Mutating an antibody Fv against a RelE/ParE family toxin

The starting design is an antibody Fv, modelled on a mostly helical face of a type II toxin-antitoxin system RelE/ParE family toxin from the Parcubacteria group. Every structure and every effect on binding here is a computer prediction, not a measurement.

Target: MFEISFDSRALKDLQTIPRQSALLLSKVLAIMEGNPFAPELRVKKLEDPLVGYRVRKGDYRILFEVVGKKVFVYAIRHRKDAYR

Starting design: VH: DVQLQESGPSLVKPSQTLSLTCSVTGDSITNNAWSWIRKFPGNRLEYMGFVFFRGLAIYNPSLKSRISITRDTSKNQYYLDLNSVTTEDTATYYCANGEDDYWGQGTLVTVSA VL: DIVLTQSPATLSVTPGNSVSLSCRASQSVGNALHWYQQKSHESPRLLIKYAKTLESGIPSRFSGSGSGTDFTLSINSVETEDFGMYFCQQLGRFPETFGGGTKLEIK

Binder residues carry H: or L: for the heavy or light chain, and target residues have no prefix. Numbering runs sequentially along each chain rather than by an antibody scheme.

Arg19 forms salt bridges with H:Asp100 and L:Glu96 and hydrogen bonds with H:Ser35 and H:Tyr47. CDR-H2 supplies much of the packing: H:Phe50 on Arg19 and Ala22, H:Phe52 on Ala22, H:Phe53 on Phe6, Leu29 and Glu33, H:Leu56 on Phe6, and H:Ile58 on Leu14, Gln15 and Ile17. H:Arg54 pairs with Glu33, L:Tyr50 hydrogen-bonds to Gln20, and L:Phe94 rests on Thr16. This design is the first lead.

1. Our model suggests that L:F94Q enhances recognition of the target. In CDR-L3, glutamine keeps the packing on Thr16 and adds a hydrogen bond to the backbone of Ile17. A target loop with an available backbone group probably suits an amide better than a ring that cannot make this bond. Heavy-chain backbone bonds to Gln15 and Arg19 also appear. This design becomes the current lead.

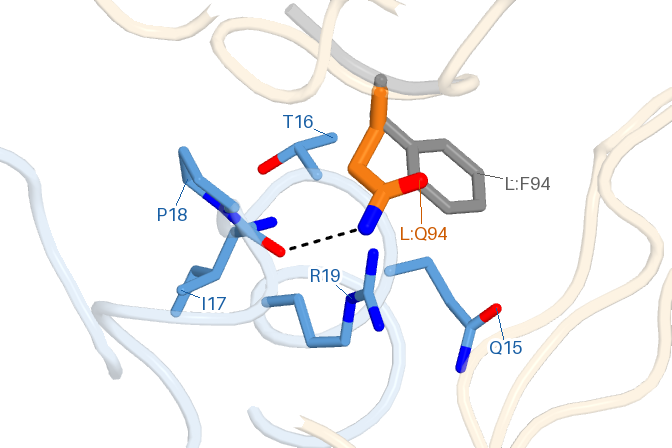
L:F94Q beside target residues Gln15 to Arg19, with the old side chain gray, the new one orange and the target's residues blue. Here and below, any dashes link polar atoms that lie close in one sampled model; the text follows the consensus of the predictions, so the two can differ.

2. With H:S35Y/L:E96D, the predicted association with the target deteriorates sharply. Tyrosine packs on Arg19 where the CDR-H1 serine only grazed it, and the shorter aspartate in CDR-L3 keeps the salt bridge. New contacts form elsewhere, but H:Phe52 leaves Ala22 and L:Gln94 leaves Thr16. Crowding around Arg19 may shift the fit, though neither mutation is tested alone. Both are dropped.

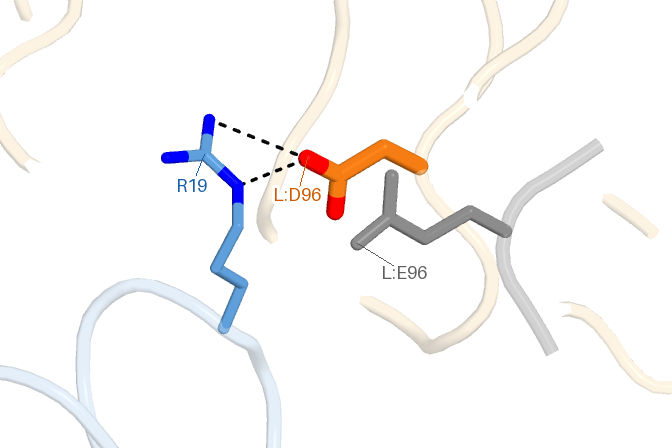
L:E96D with the target's Arg19.

3. If H:F50E/L:Q94S is engineered into the current lead, the target is expected to find it a far looser partner. The model cannot place this binder reliably, so its contacts are unknown. Plausibly, glutamate is a poor substitute for a ring lying on Arg19 and Ala22, and serine is too short to reach the Ile17 backbone. The lead stands.

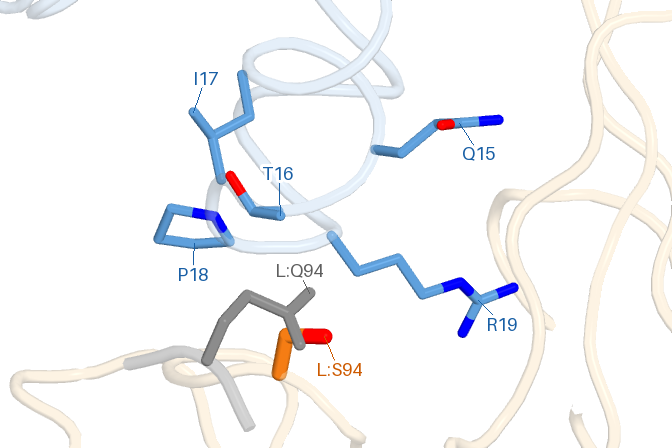
L:Q94S with target residues Gln15 to Arg19.

4. H:A57S yields a binder predicted to be about equivalent to the current lead. This CDR-H2 position bonds to Gln15 through its backbone, which serine does just as alanine did. The added hydroxyl finds no target partner, and the mutation is not kept.

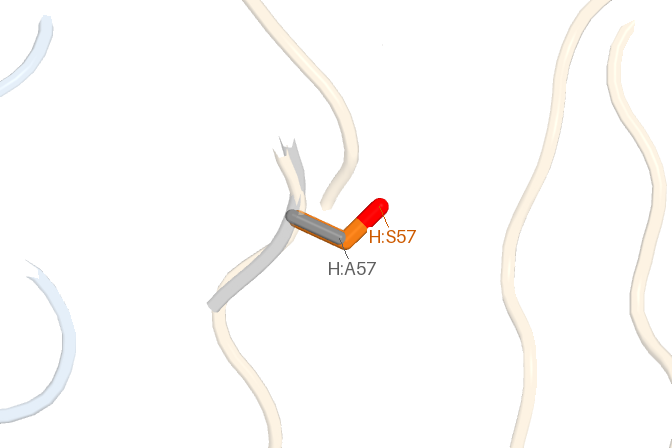
H:A57S, with no target residue near enough to be drawn.

5. In the presence of H:A57T/H:E99D, modelled binding appears enhanced. Threonine keeps the backbone bond to Gln15, and neither acid at position 99 in CDR-H3 touches the target consistently. Nearby, H:Leu56 gains Leu14, while H:Phe53 trades Phe6 for Ala30. The benefit may be indirect, through loop shape, but the contacts do not settle this. Both mutations enter the current lead.

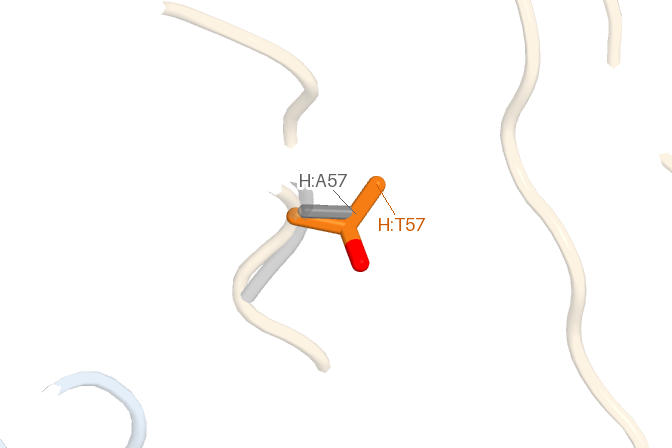
H:A57T, with no target residue close enough to show.

6. Our model suggests that H:T57A/L:E96D hinders recognition of the target. The restored alanine lacks a steady bond to Gln15, while aspartate still pairs with Arg19. The CDR-H2 rings rearrange, with H:Phe50 losing Ala22 and H:Phe53 losing Ser26 and Ala30. L:E96D has now featured in two setbacks, hinting that glutamate's reach matters, but never on its own. The lead is retained.

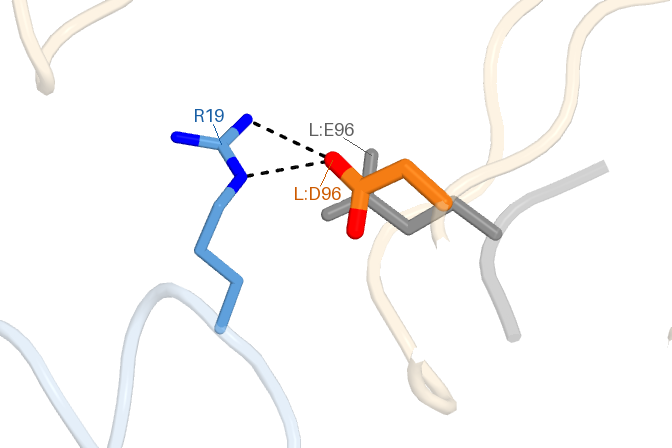
L:E96D beside Arg19 of the target.

7. With H:F53V/H:Y59F, the modelled association seems to deteriorate greatly. H:Phe53 spans Ser26, Leu29, Ala30 and Glu33 along a target helix, whereas valine reaches only Ser26. Position 59, also in CDR-H2, keeps its backbone bond to Gln15 without the hydroxyl. Losing the ring's broad coverage at 53 is therefore the likelier cause. Neither mutation is kept.

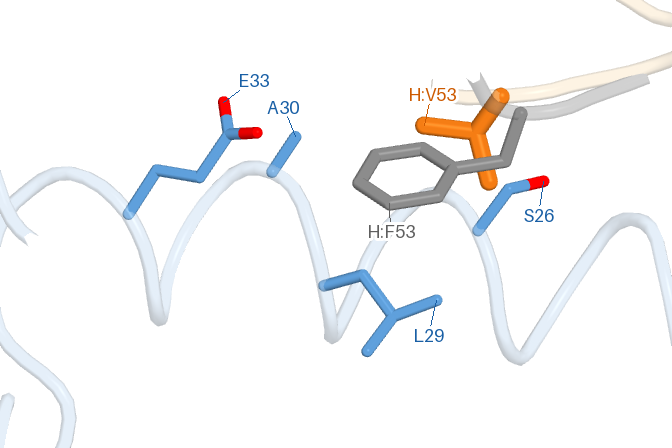
H:F53V with the target's Ser26, Leu29, Ala30 and Glu33.

8. If H:R54K/H:I58E is introduced, the target is predicted to find the binder a much looser partner. Lysine preserves the salt bridge to Glu33. Glutamate gains hydrogen bonds to the Thr16 and Ile17 backbone but gives up isoleucine's packing on Leu14, and H:Tyr59 loses its bond to Gln15. The new bonds probably cannot repay the cost of putting a charge at a hydrophobic contact. The pair is discarded.

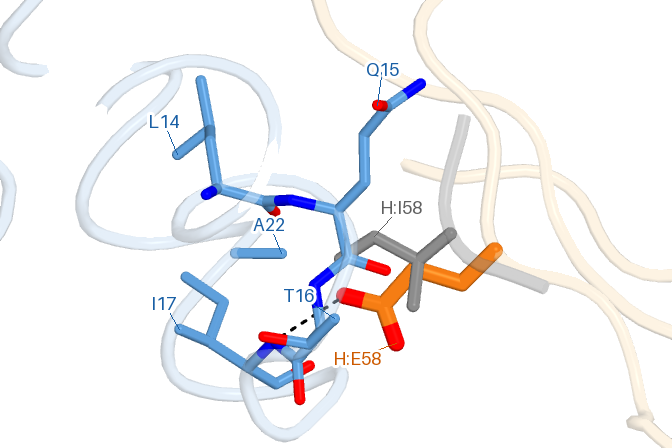
H:I58E with the target's Leu14, Gln15, Thr16, Ile17 and Ala22.

9. H:G98Y/L:L91F, applied to the current lead, yields a far looser binder in the model. Tyrosine in CDR-H3 keeps glycine's backbone bond to Arg19 and packs on Arg19, Gln20 and Leu23, while H:Ala33 loses Leu23. In CDR-L3, phenylalanine packs on Gln20 where leucine only brushed Pro18 and Arg19. The added contacts do not explain the loss, although two new rings so close together may overfill the site. The lead stays.

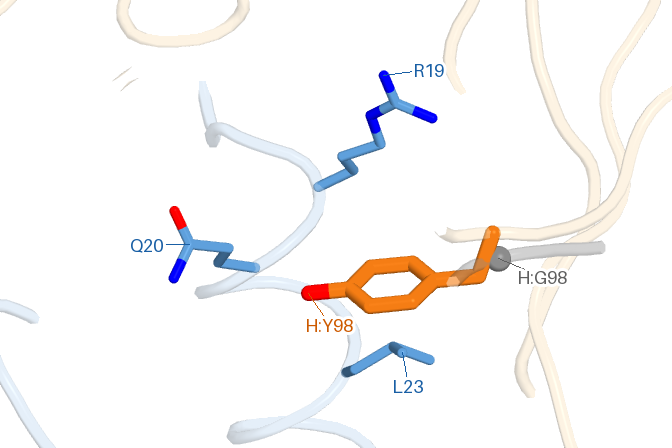
H:G98Y with the target's Arg19, Gln20 and Leu23.

10. In the presence of H:F50L/H:T57D, predicted binding appears diminished. Leucine still packs on Arg19 but misses Ala22, and aspartate keeps the backbone bond to Gln15. A flat ring at 50 may be needed to cover both target residues, though the new charge at 57 could also contribute. Neither mutation goes forward.

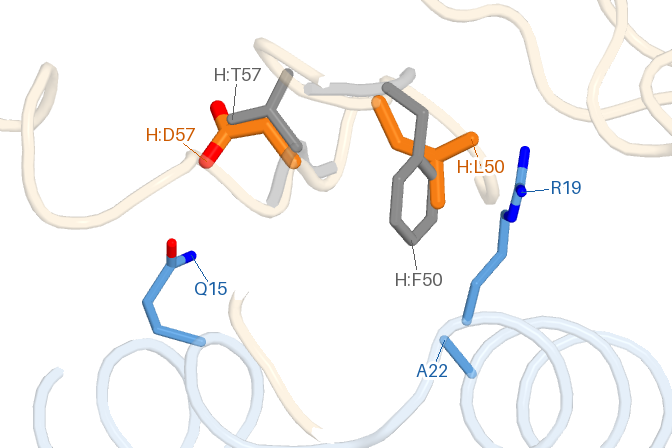
H:F50L/H:T57D with the target's Gln15, Arg19 and Ala22.

11. Our model suggests that L:Y50L/L:L91D severely hinders recognition. In CDR-L2, leucine loses both the hydrogen bond and the packing that tyrosine offered Gln20. Aspartate at 91 only skims Pro18, Arg19 and Gln20, forming no salt bridge despite the nearby arginine. Several CDR-H2 contacts also go. The lost ring and the unpaired charge are both plausible costs, and the lead is unchanged.

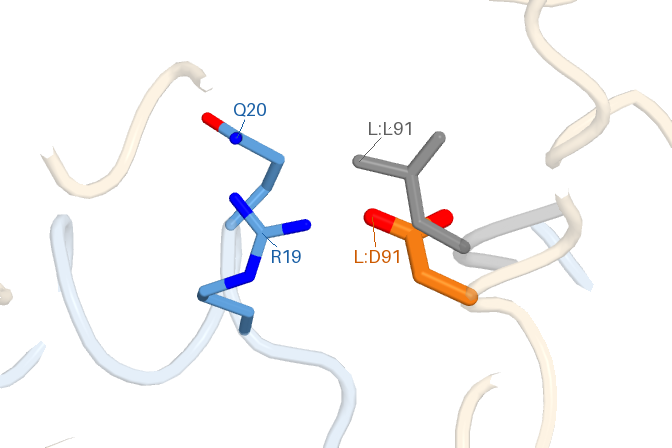
L:L91D with the target's Arg19 and Gln20.

12. With L:L91S, the computed association seems to deteriorate. Leucine lies at the edge of Pro18 and Arg19, and serine just grazes Pro18. H:Leu56 also loses Leu14. This single mutation shows that a residue with little direct contact can matter, perhaps because some bulk here supports the surrounding loops. Leucine stays.

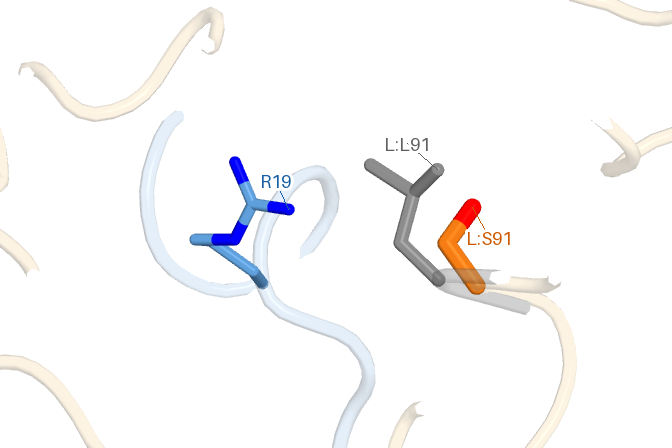
L:L91S with the target's Arg19.

13. If H:N32H is built into the current lead, the target is expected to find it an essentially unchanged partner. The CDR-H1 asparagine scarcely meets Leu23, and histidine makes no lasting contact. Neighbouring contacts shift a little, but the position seems peripheral. The mutation is not adopted.

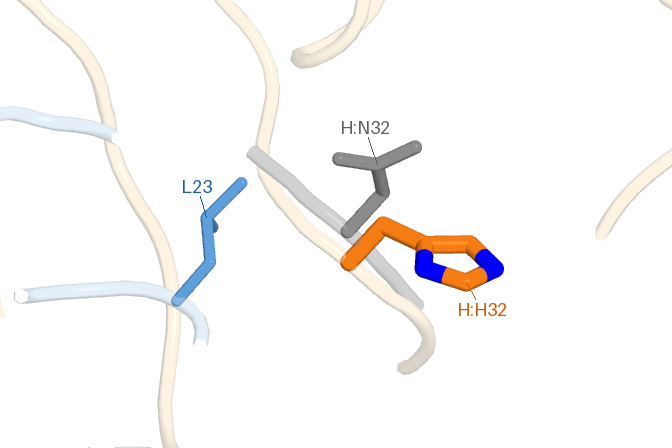
H:N32H with the target's Leu23.

14. H:F53Y/H:G98L yields a binder predicted to be tighter than the current lead. Tyrosine keeps the ring on Ser26, Leu29 and Glu33, exchanges Ala30 for Phe6, and hydrogen-bonds to Glu33. Leucine replaces glycine's backbone bond to Arg19 with packing. H:Asp99 now takes over the Arg19 salt bridge from H:Asp100 and also packs on Leu23. Both sites plausibly benefit from combining nonpolar cover with a polar partner for the target's charge, though the credit cannot be divided. This becomes the current lead.

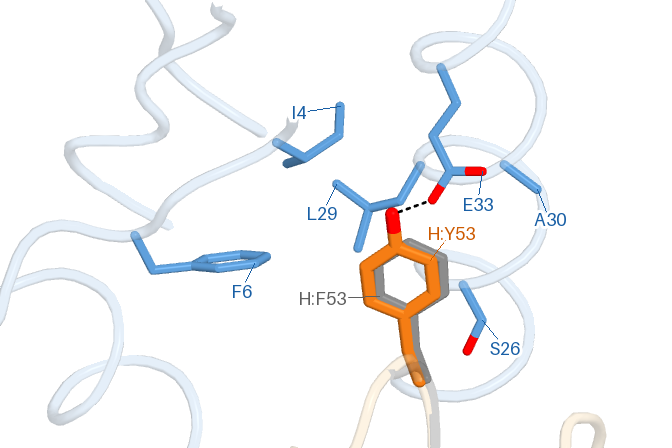
H:F53Y with the target's Ile4, Phe6, Ser26, Leu29, Ala30 and Glu33.

15. In the presence of H:L98G/H:D99E, modelled binding appears diminished. Glycine recovers its backbone bond to Arg19, but leucine's packing is gone, and glutamate holds neither Arg19 nor Leu23. The salt bridge returns to H:Asp100. Since H:Tyr53 is still present, the leucine and aspartate, taken together, evidently contribute something of their own. Both remain in the lead.

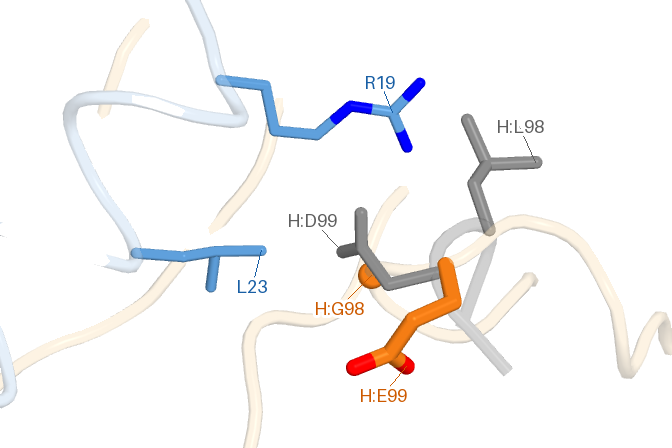
H:L98G/H:D99E with the target's Arg19 and Leu23.

16. Our model suggests that H:F52L/L:Y50F hinders recognition. H:Phe52 bridges Leu14 and Ala22, whereas leucine reaches only Ala22, and neighbouring H:Tyr53 shifts from Phe6 toward Ala30. Phenylalanine in CDR-L2 packs on Gln20, which tyrosine only brushes in the current lead. Reduced hydrophobic cover in CDR-H2 is a reasonable explanation, but the missing hydroxyl may also count. The pair is not kept.

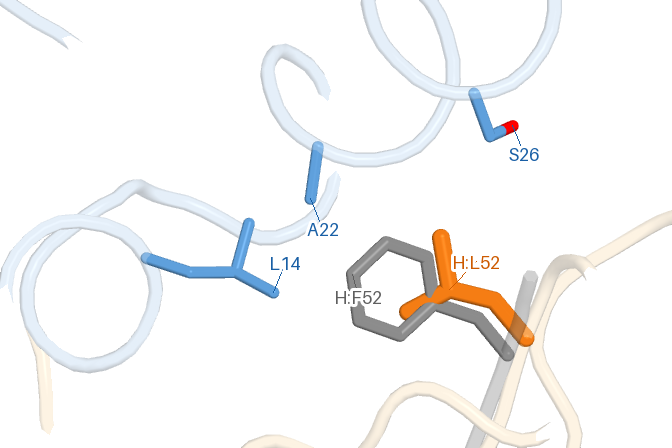
H:F52L with the target's Leu14, Ala22 and Ser26.

17. With H:R54K/L:L91T, the predicted association seems to hold. Lysine maintains the Glu33 salt bridge, and threonine sits as lightly against Pro18, Arg19 and Gln20 as leucine does. Its branched side chain may supply bulk that serine lacks. The apparent tolerance of lysine also points to H:I58E as the main problem in step 8. The lead stands.

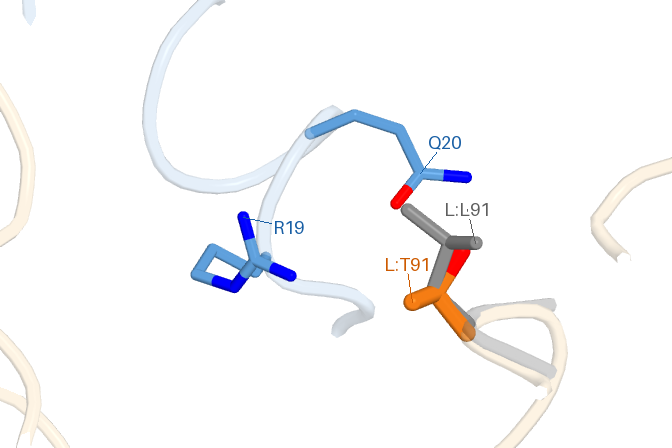
L:L91T with the target's Arg19 and Gln20.

The best design overall comes from step 14 and carries H:F53Y/H:A57T/H:G98L/H:E99D/L:F94Q. It is predicted to bind far better than the starting design, with a confidently modelled interface.

Final design: VH: DVQLQESGPSLVKPSQTLSLTCSVTGDSITNNAWSWIRKFPGNRLEYMGFVFYRGLTIYNPSLKSRISITRDTSKNQYYLDLNSVTTEDTATYYCANLDDDYWGQGTLVTVSA VL: DIVLTQSPATLSVTPGNSVSLSCRASQSVGNALHWYQQKSHESPRLLIKYAKTLESGIPSRFSGSGSGTDFTLSINSVETEDFGMYFCQQLGRQPETFGGGTKLEIK

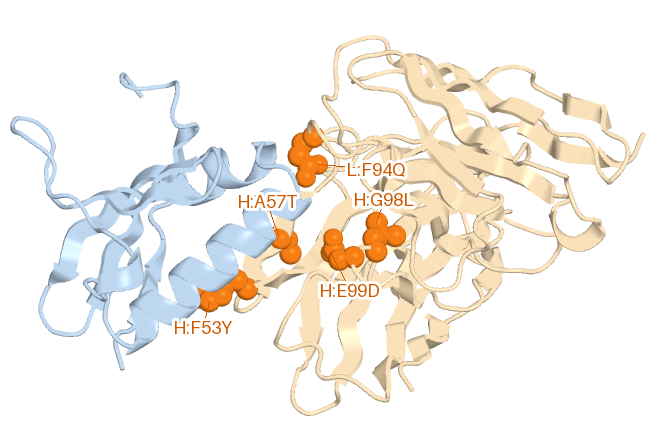
The whole final complex, with the target pale blue, the binder pale orange and side chains that differ from the start as orange spheres.

The predictions favor a binder that surrounds Arg19 with both charge and packing: acids at H:Asp99 and L:Glu96, and nonpolar surface from H:Ala33, H:Phe50 and H:Leu98. In CDR-H2 they favor aromatic rings at 50, 52 and 53, with tyrosine at 53 also bonding to Glu33, and hydrophobic H:Leu56 and H:Ile58 against Leu14. Either arginine or lysine at H:54 can pair with Glu33. Positions H:57 and H:59 hold Gln15 through their backbones, while glutamine at L:94, the only gain isolated by a single mutation, reaches the Ile17 backbone.

The predictions argue against shrinking the CDR-H2 rings, placing acids at H:50 or H:58, shortening L:Glu96, replacing L:Tyr50, or crowding new aromatics around Arg19, although these cautions all rest on paired mutations. At L:91 they favor a medium-sized, uncharged, branched side chain. Against this target, extra contacts alone do not improve predicted binding, and the favored designs keep the hydrophobic cover while giving the target's polar groups well-placed partners.